Scientist: The target is a DUF600 family protein from Eubacteriales: MNLDFQDIFNELLNILPSGWENAIFMAEYTSGSYSMRCYSKESNNNYINVMKMKGISKPQVIKTYKALNDIFQKERMELVESSWYAITLKFDKNGKFSSDFDYNSHEENVLEYLEQWEQKNVL

The starting binder is a nanobody: QVQLQESGGGLVQPGGSLRLSCAASGSTVILLLMGWYRQAPGKQRELVAAIFREGITSYADSVKGRFTISRDNAKNTVYLQMNSLKPEDTAVYYCTALSLQGRTTYWGQGTQVTVSS

Structure prediction before any mutation:
């Protein structure tokens, strides 16, 4: 694995609210396109998309996703035979971390895929 | 805050070995990710290796199989074992540590590694 996770987390910290305790980030790639989402929660609250949170700058989220795309595309272009099409990062403020890579293209059913991903990971 | 102190740099012949160490001191925050970056004159700074608190590692392709990163969580110390060194490994090596609680990355002052005949 050749991802610069320090740069990834520094970017993600720009879009997490001060009281965050758990976060889930996901990026998904199709031919010529990508989408990203990040969810945050405090304590026992539900996950909320950072784009919908008060106090979070929407221009900053867009800037962060553009920066993350530069990082991810650099790796994806270097993985000639087995490029991944989606990455999920789950982490908390206490240093717990996991990553998941999906190596299957879901271009034909991306909306269904994203809905299923949200149900499984965010609820 | 957190201070990072690198050690172990120096001059070595091609094919030689060096071991870098970096100890974090100060605040008691949890360091999710520790690592090493390097910068040679006239080049952009690049990732060398990083290690998560749980032991998951990441390496630049140029160092895979030659460099090994490890960490001691009890000492908040990260190590870089550099074997089979090449002239192109010549650079200033910077220790880094990321704290999610602190919402920042800490950087060391750098240690020079020179690989030359």
């Amino acid at each position: 694995m050749n991802l610069d996770f320090q740069d990834i987390f520094n970017e993600l910290l720009n879009i997490l609210p001060s009281g965050w305790e758990n976060a889930i980030f996901m990026a998904e790639y199709t031919s010529g396109s990508y989408s990203m989402r990040c969810y945050s929660k405090e304590s026992n609250n539900n996950y909320i998309n950072v784009m919908k949170m008060k106090g979070i700058s929407k221009p900053q989220v867009i800037k962060t996703y553009k920066a993350l795309n530069d990082i991810f595309q650099k790796e994806r272009m270097e993985l000639v035979e087995s490029s991944w099409y989606a990455i999920t990062l789950k982490f908390d403020k206490n240093g717990k971390f996991s990553s998941d890579f999906d190596y299957n293209s879901h271009e034909e059913n991306v909306l269904e895929y994203l809905e299923q991903w949200e149900q499984k990971n965010v609820l | 805050q957190v201070q990072l102190q690198e050690s172990g740099g120096g001059l070595v012949q091609p094919g030689g070995s060096l071991r870098l160490s970096c100890a974090a001191s100060g605040s008691t925050v949890i360091l999710l990710l520790m690592g090493w970056y390097r910068q040679a004159p006239g080049k952009q700074r690049e990732l060398v290796a990083a290690i998560f608190r749980e032991g998951i590692t990441s390496y630049a392709d140029s160092v895979k199989g030659r460099f090994t990163i490890s960490r001691d969580n009890a000492k908040n110390t990260v190590y870089l074992q550099m074997n089979s060194l090449k002239p192109e490994d010549t650079a200033v090596y910077y220790c880094t540590a990321l704290s999610l609680q602190g919402r920042t990355t800490y950087w060391g002052q750098g240690t020079q590694v020179t690989v030359s005949s």

Where do they meet, numbering each chain sequentially?

Colleague: The site combines a target helix carrying F5, Q6, F9, N10 and L13, strand residues including F91, G95 and F97, and nearby loops. All three of the binder's CDR loops touch it, and framework Y37 hydrogen-bonds to the target's D4. Every structure and binding effect here is a model's prediction, not a measurement.

Scientist: How does binding shift, if at all, with R53->Y in CDR2 and L100->I in CDR3?

Colleague: It is predicted to shift upward. R53 has no stable contact, whereas tyrosine rests on the target's G95, where the absence of a side chain may let a ring lie close. I100 keeps the target's W20 and trades L13 for K93, while the binder's E54 gains the target's K96. Either mutation could be responsible, and this mutant becomes the template.

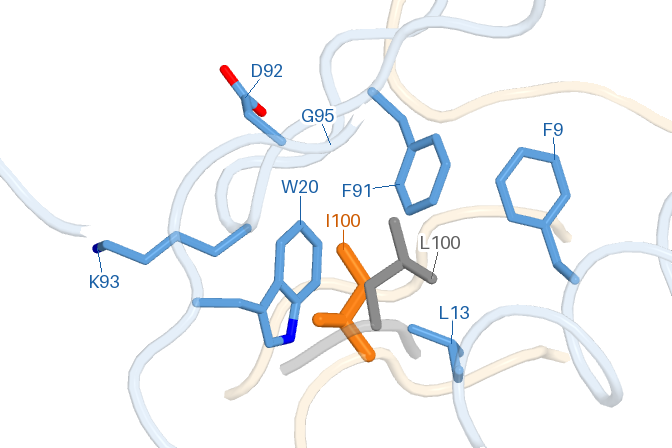
L100->I beside the target's L13, W20 and K93, with the old side chain gray, the new one orange and target residues blue. Only one of the repeated predictions is pictured each time, with dashes for its possible hydrogen bonds; the discussion ignores those that don't recur across predictions.

Scientist: Would F52->R with E54->Q, both in CDR2, help or hurt?

Colleague: Hurt badly, the model says, and it cannot place the mutant reliably. In the template, F52 nestles against the target's F5, F9 and F97, and E54 touches its K96. A charged arginine probably suits that aromatic cluster poorly, though the mutations aren't tested apart.

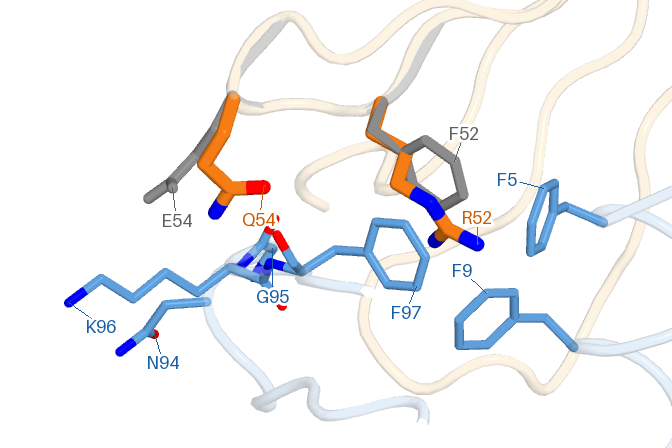
F52->R and E54->Q overlaid on the template's pose, near the target's F5, F9, K96 and F97.

Scientist: If we introduce F52->V and Y53->H, should we expect improvement?

Colleague: No, expect a steep decline, with no dependable pose. Valine is hydrophobic but perhaps too short to span the target's phenylalanines, and histidine offers its G95 a smaller, more polar ring than tyrosine.

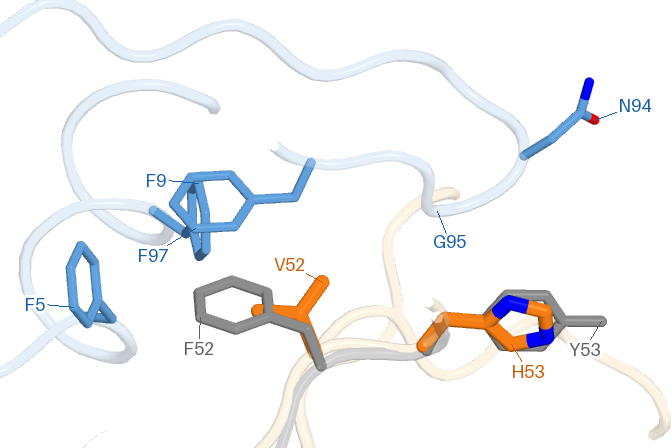
F52->V and Y53->H near the target's F5, F9, G95 and F97.

Scientist: Should F52->Q with Y59->F, also in CDR2, leave binding intact or change it?

Colleague: Change it, much for the worse in the prediction, and the pose becomes uncertain. Y59 only grazes the target's M1 and N2, so the likelier cause is a polar amide replacing F52's ring among the target's aromatics.

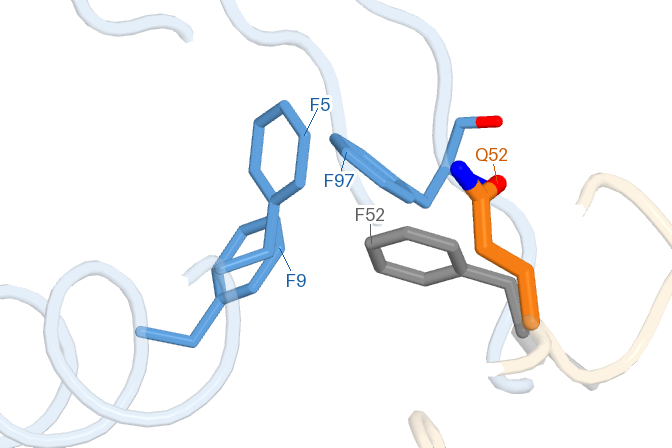
F52->Q beside the target's F5, F9 and F97.

Scientist: Does E54->L with I100->K strengthen the binder's hold?

Colleague: No, predicted binding gets far weaker, with no convincing placement. Leucine removes an acid beside the target's K96, and lysine brings positive charge to its W20 and K93, where isoleucine packs. Both could be costly.

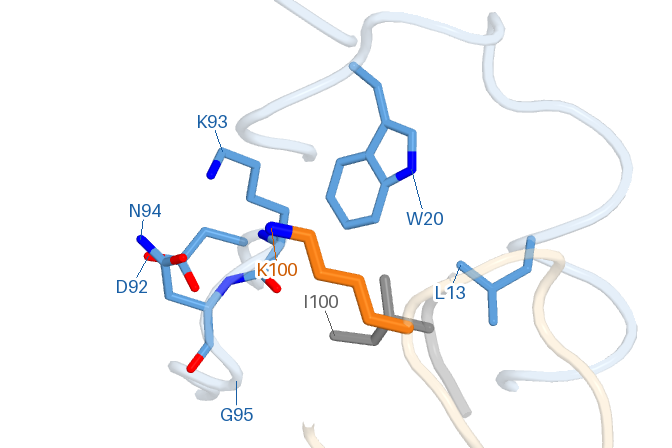
I100->K overlaid on the template's pose, near the target's W20 and K93.

Scientist: Which way does binding move with E54->Q and S58->V in CDR2?

Colleague: Upward, by the prediction. Q54 keeps the target's K96, adds packing on F97 and hydrogen-bonds to that residue's backbone. S58 just brushes the target's L3 and F5, whereas valine settles against F5, a natural hydrophobic partner. The binder's Y37 loses a hydrogen bond to the target's Q6, but the pair goes into the template. Glutamine's acceptability here casts more suspicion on F52->R earlier.

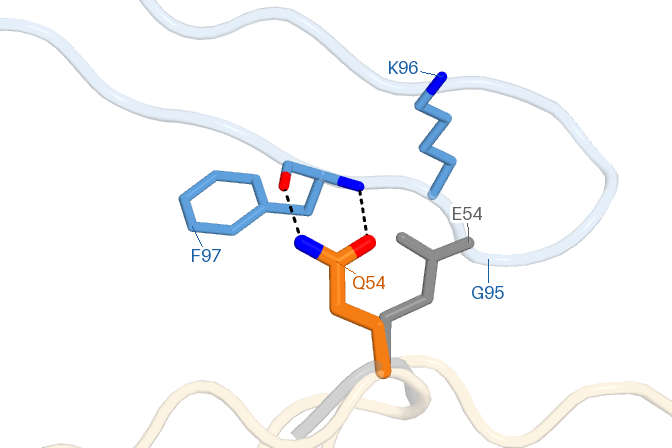
E54->Q beside the target's G95, K96 and F97.

Scientist: Do L32->V in CDR1 and Q101->A in CDR3 help or hurt?

Colleague: They are predicted to hurt severely, leaving the pose unresolved. L32 lies against the target's F9 and G95, and the shorter valine may leave F9 uncovered. Q101 has no lasting target contact, so the contacts say little about its part.

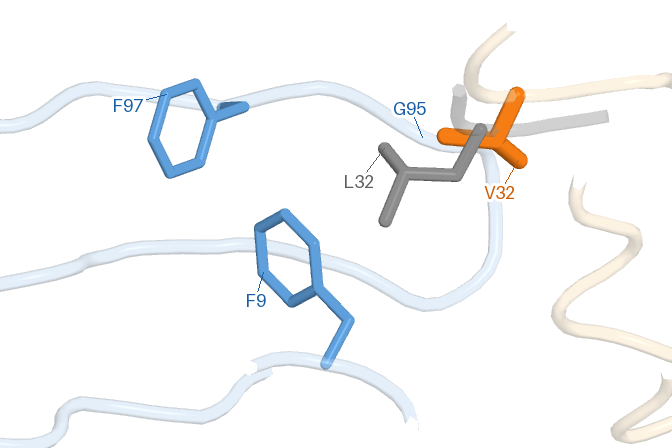
L32->V near the target's F9, G95 and F97.

Scientist: Should we expect improvement from I100->L with Q101->A?

Colleague: No, expect no meaningful change. Isoleucine touches the target's W20 and K93, while leucine reaches F9, L13, W20 and F91, and A101 picks up K93. Meanwhile the binder's D61 loses its hydrogen bond to the target's N2, and L98 leaves the target's Q6. Gains and losses may cancel, and the template stays.

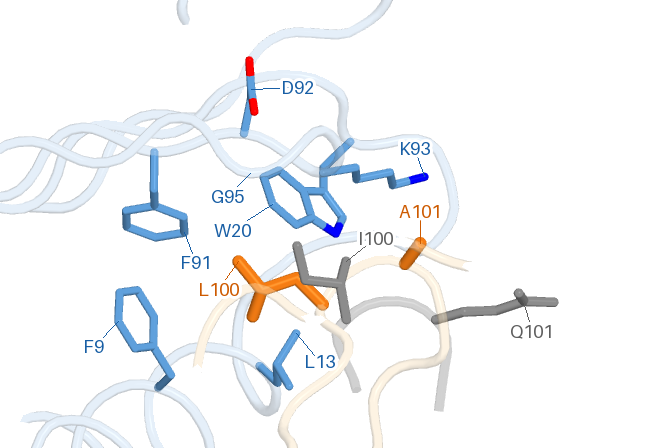
I100->L and Q101->A near the target's F9, L13, W20, F91 and K93.

Scientist: Is binding left intact or changed by L33->F in CDR1 with Y53->T?

Colleague: Changed, and computed to be far worse, without a trustworthy pose. L33 fits against the target's F5 and Q6, where a ring might be too bulky. Threonine also gives up the broad face that Y53 lays on the target's G95.

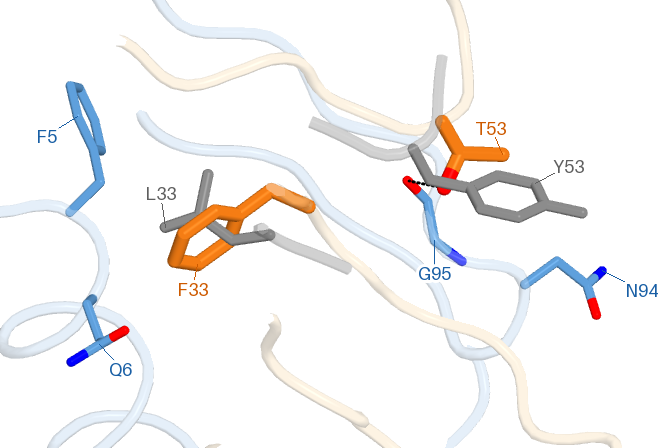
L33->F and Y53->T near the target's F5, Q6 and G95.

Scientist: Do R103->I and T105->Q in CDR3 tighten the grip?

Colleague: No, the modelled grip is much weaker and the placement unclear. R103 packs against the target's L13 and hydrogen-bonds to the backbone of L13, L16 and P17, bonds an isoleucine side chain cannot make. T105 touches the target's Q6 and bonds to N10, and the longer glutamine may overshoot.

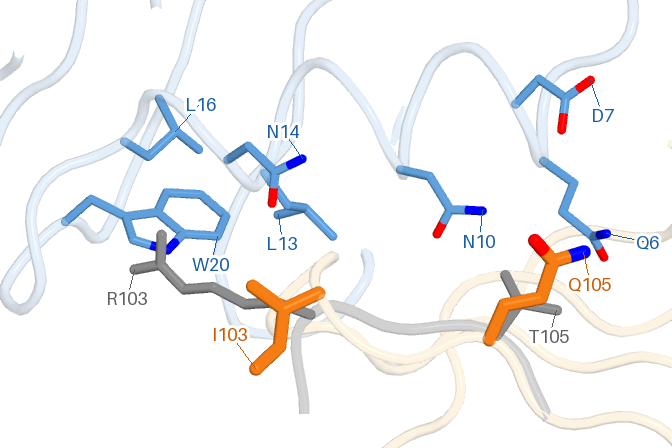
R103->I and T105->Q overlaid on the template's pose, near the target's Q6, N10, L13 and L16.

Scientist: How does binding respond to Q54->W with I100->Y?

Colleague: It drops sharply in the prediction, with no reliable pose. Tryptophan probably cannot reproduce Q54's bond to the target's F97 backbone, and tyrosine may crowd the space I100 occupies by the target's W20 and K93.

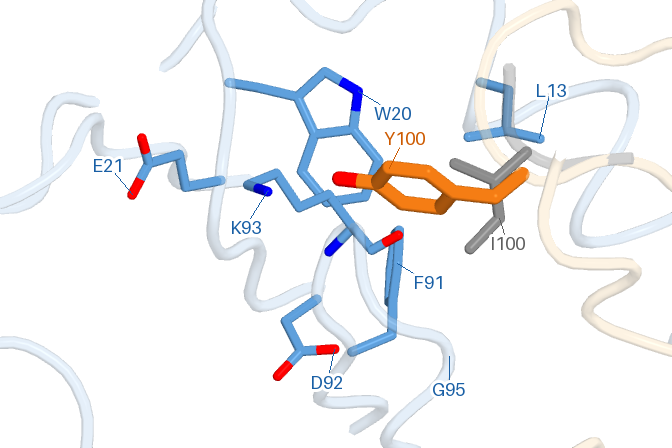
I100->Y overlaid on the template's pose, near the target's W20, F91 and K93.

Scientist: Would L32->Y with F52->M help or hurt the interaction?

Colleague: Hurt greatly, according to the model, which finds no convincing fit. Both original residues touch the target's F9. Tyrosine adds bulk where L32 meets F9 and G95, while flexible methionine lacks F52's flat face, so moving the ring between positions apparently doesn't compensate.

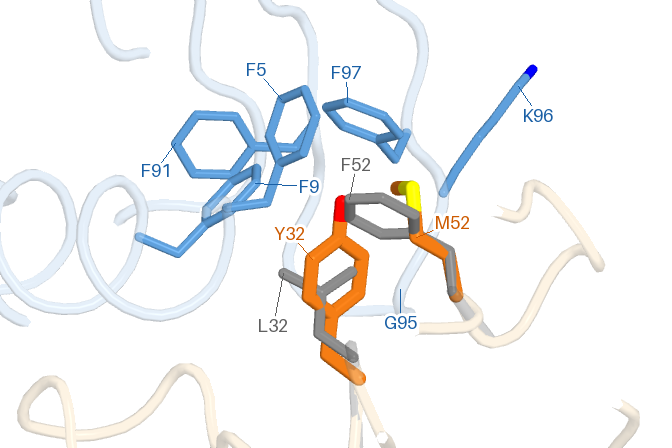
L32->Y and F52->M overlaid on the template's pose, near the target's F5, F9, G95 and F97.

Scientist: With Y53->R and Q54->G, should the binder improve?

Colleague: No, expect a large decline. Arginine only skims the target's N94 and G95, replacing tyrosine's packing on G95. Glycine makes a backbone-to-backbone hydrogen bond with that G95 but gives up Q54's contacts with K96 and F97. The binder's I30 also leaves the target's N94. The new bond seems poor compensation.

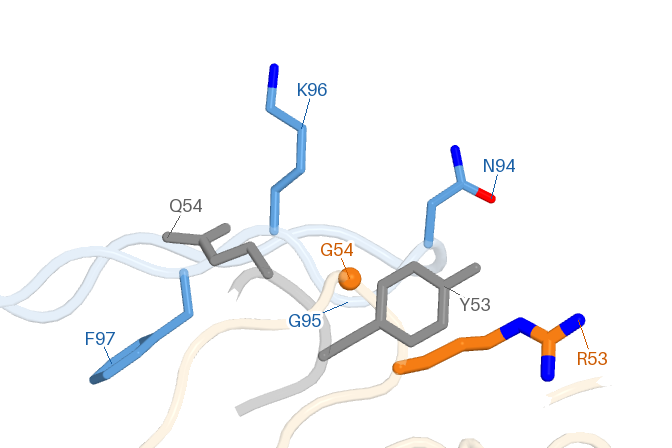
Y53->R and Q54->G beside the target's N94, G95, K96 and F97.

Scientist: Should F52->M with S99->R in CDR3 preserve binding or alter it?

Colleague: Alter it, with a heavy predicted loss and an uncertain pose. S99 hardly meets the target's L13, though a long, charged arginine might intrude there. Methionine again removes F52's ring from the target's aromatic cluster, making it the shared suspect.

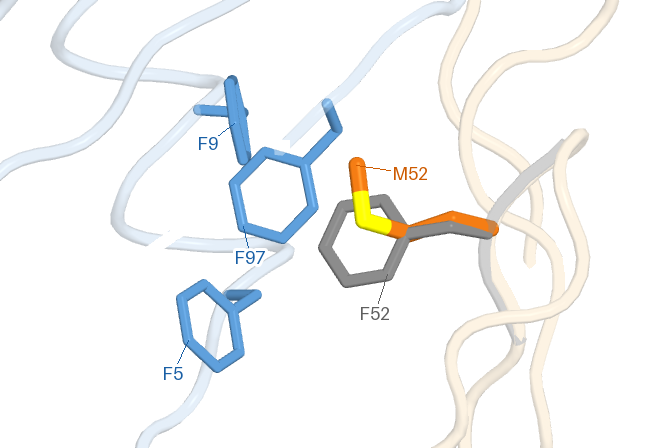
F52->M overlaid on the template's pose, beside the target's F5, F9 and F97.

Scientist: Does L32->V with I100->L strengthen binding?

Colleague: Yes, it is predicted to, and this mutant becomes the template. V32 keeps the target's G95 but releases F9, while L100 extends beyond W20 and K93 to cover F9, L13 and F91. The binder's Q101 gains the target's K93, although the D61 bond to the target's N2 and the L98 contact with its Q6 disappear. Leucine may cover what valine vacates, which would fit valine's poor showing alongside I100. Both earlier mutants also carried A101, however, so that remains an inference.

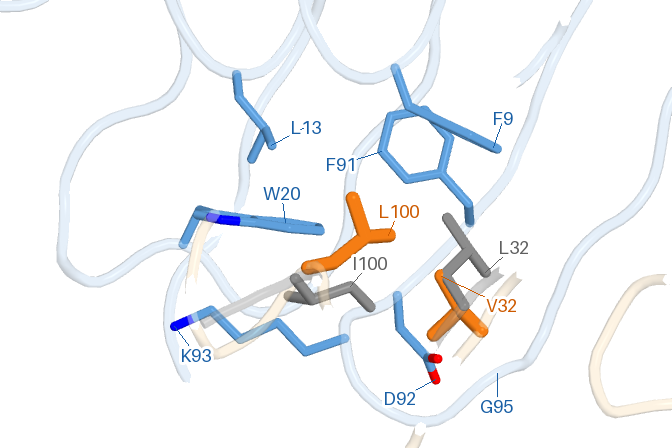
L32->V and I100->L near the target's F9, L13, W20, F91 and G95.

Scientist: What shift, if any, comes with F52->L and Q54->M?

Colleague: A large downward one in the model, with no settled pose. Leucine keeps hydrophobicity but lacks F52's ring for the target's phenylalanines. Methionine might still pack on the target's F97, but cannot donate Q54's hydrogen bond to its backbone.

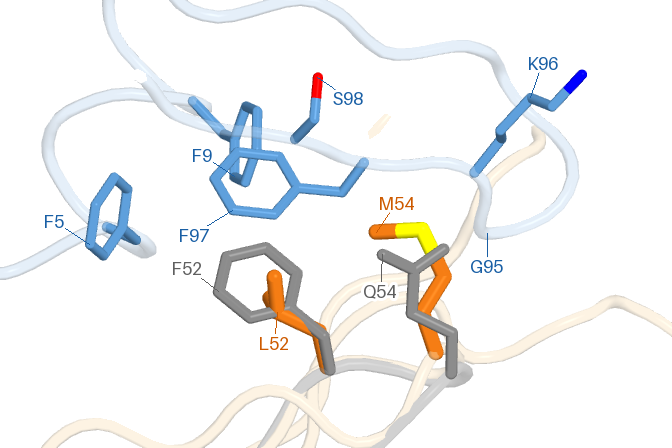
F52->L and Q54->M overlaid on the template's pose, near the target's F5, F9 and F97.

Scientist: Are L33->F and L100->M helpful or harmful?

Colleague: Very harmful, as computed, and the placement is unreliable. Phenylalanine may again crowd the target's F5 and Q6, while unbranched methionine may fill the space around its F9, L13, W20 and F91 less snugly than leucine.

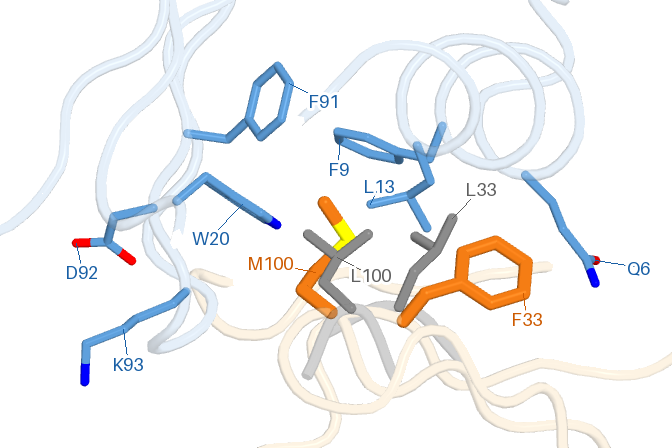
L33->F and L100->M near the target's Q6, F9, L13, W20 and F91.

Scientist: Should we expect a gain from L33->I with L98->F in CDR3?

Colleague: No, expect a major decline, with no credible pose. L33 meets the target's F5 and Q6, and L98 its F9. Isoleucine branches closer to the backbone and phenylalanine is larger, so either could upset the fit against the helix.

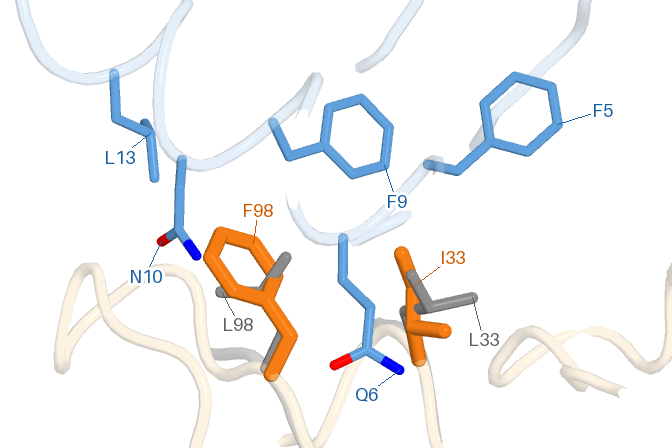
L33->I and L98->F near the target's F5, Q6 and F9.

Scientist: Which design comes out best overall?

Colleague: The template carrying L32->V, R53->Y, E54->Q and S58->V, with L100 restored. It is predicted to bind far better than the start, through a confidently modelled interface.

Its sequence is: QVQLQESGGGLVQPGGSLRLSCAASGSTVILVLMGWYRQAPGKQRELVAAIFYQGITVYADSVKGRFTISRDNAKNTVYLQMNSLKPEDTAVYYCTALSLQGRTTYWGQGTQVTVSS

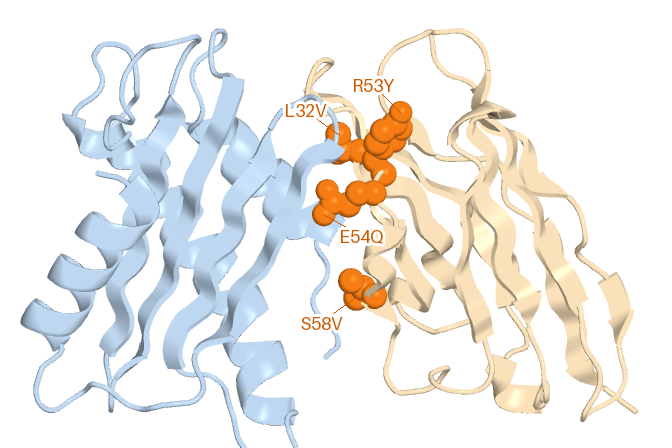
The final complex, with the target pale blue, the binder pale orange and side chains differing from the start as orange spheres.

Scientist: What does this target want from a binder?

Colleague: The predictions favor close hydrophobic packing bordered by hydrogen bonds. Keep F52 against the target's F5, F9 and F97, since every mutant replacing it fares far worse. Keep leucines at binder positions 33 and 98 against the helix, and pair V32 with L100, which covers the target's F9, L13, W20 and F91. A tyrosine at 53 suits the target's G95, and a valine at 58 its F5.

For polar contacts, they favor Q54 and R103 bonding to the target's backbone, with Y37, T96 and T105 bonding to its D4, Q6 and N10. Avoid charge at binder positions 52 and 100, extra bulk at 32, 33, 98 and 100, and side chains that cannot hydrogen-bond at 54 and 103. Because the mutations all come in pairs, these preferences are inferences from combinations.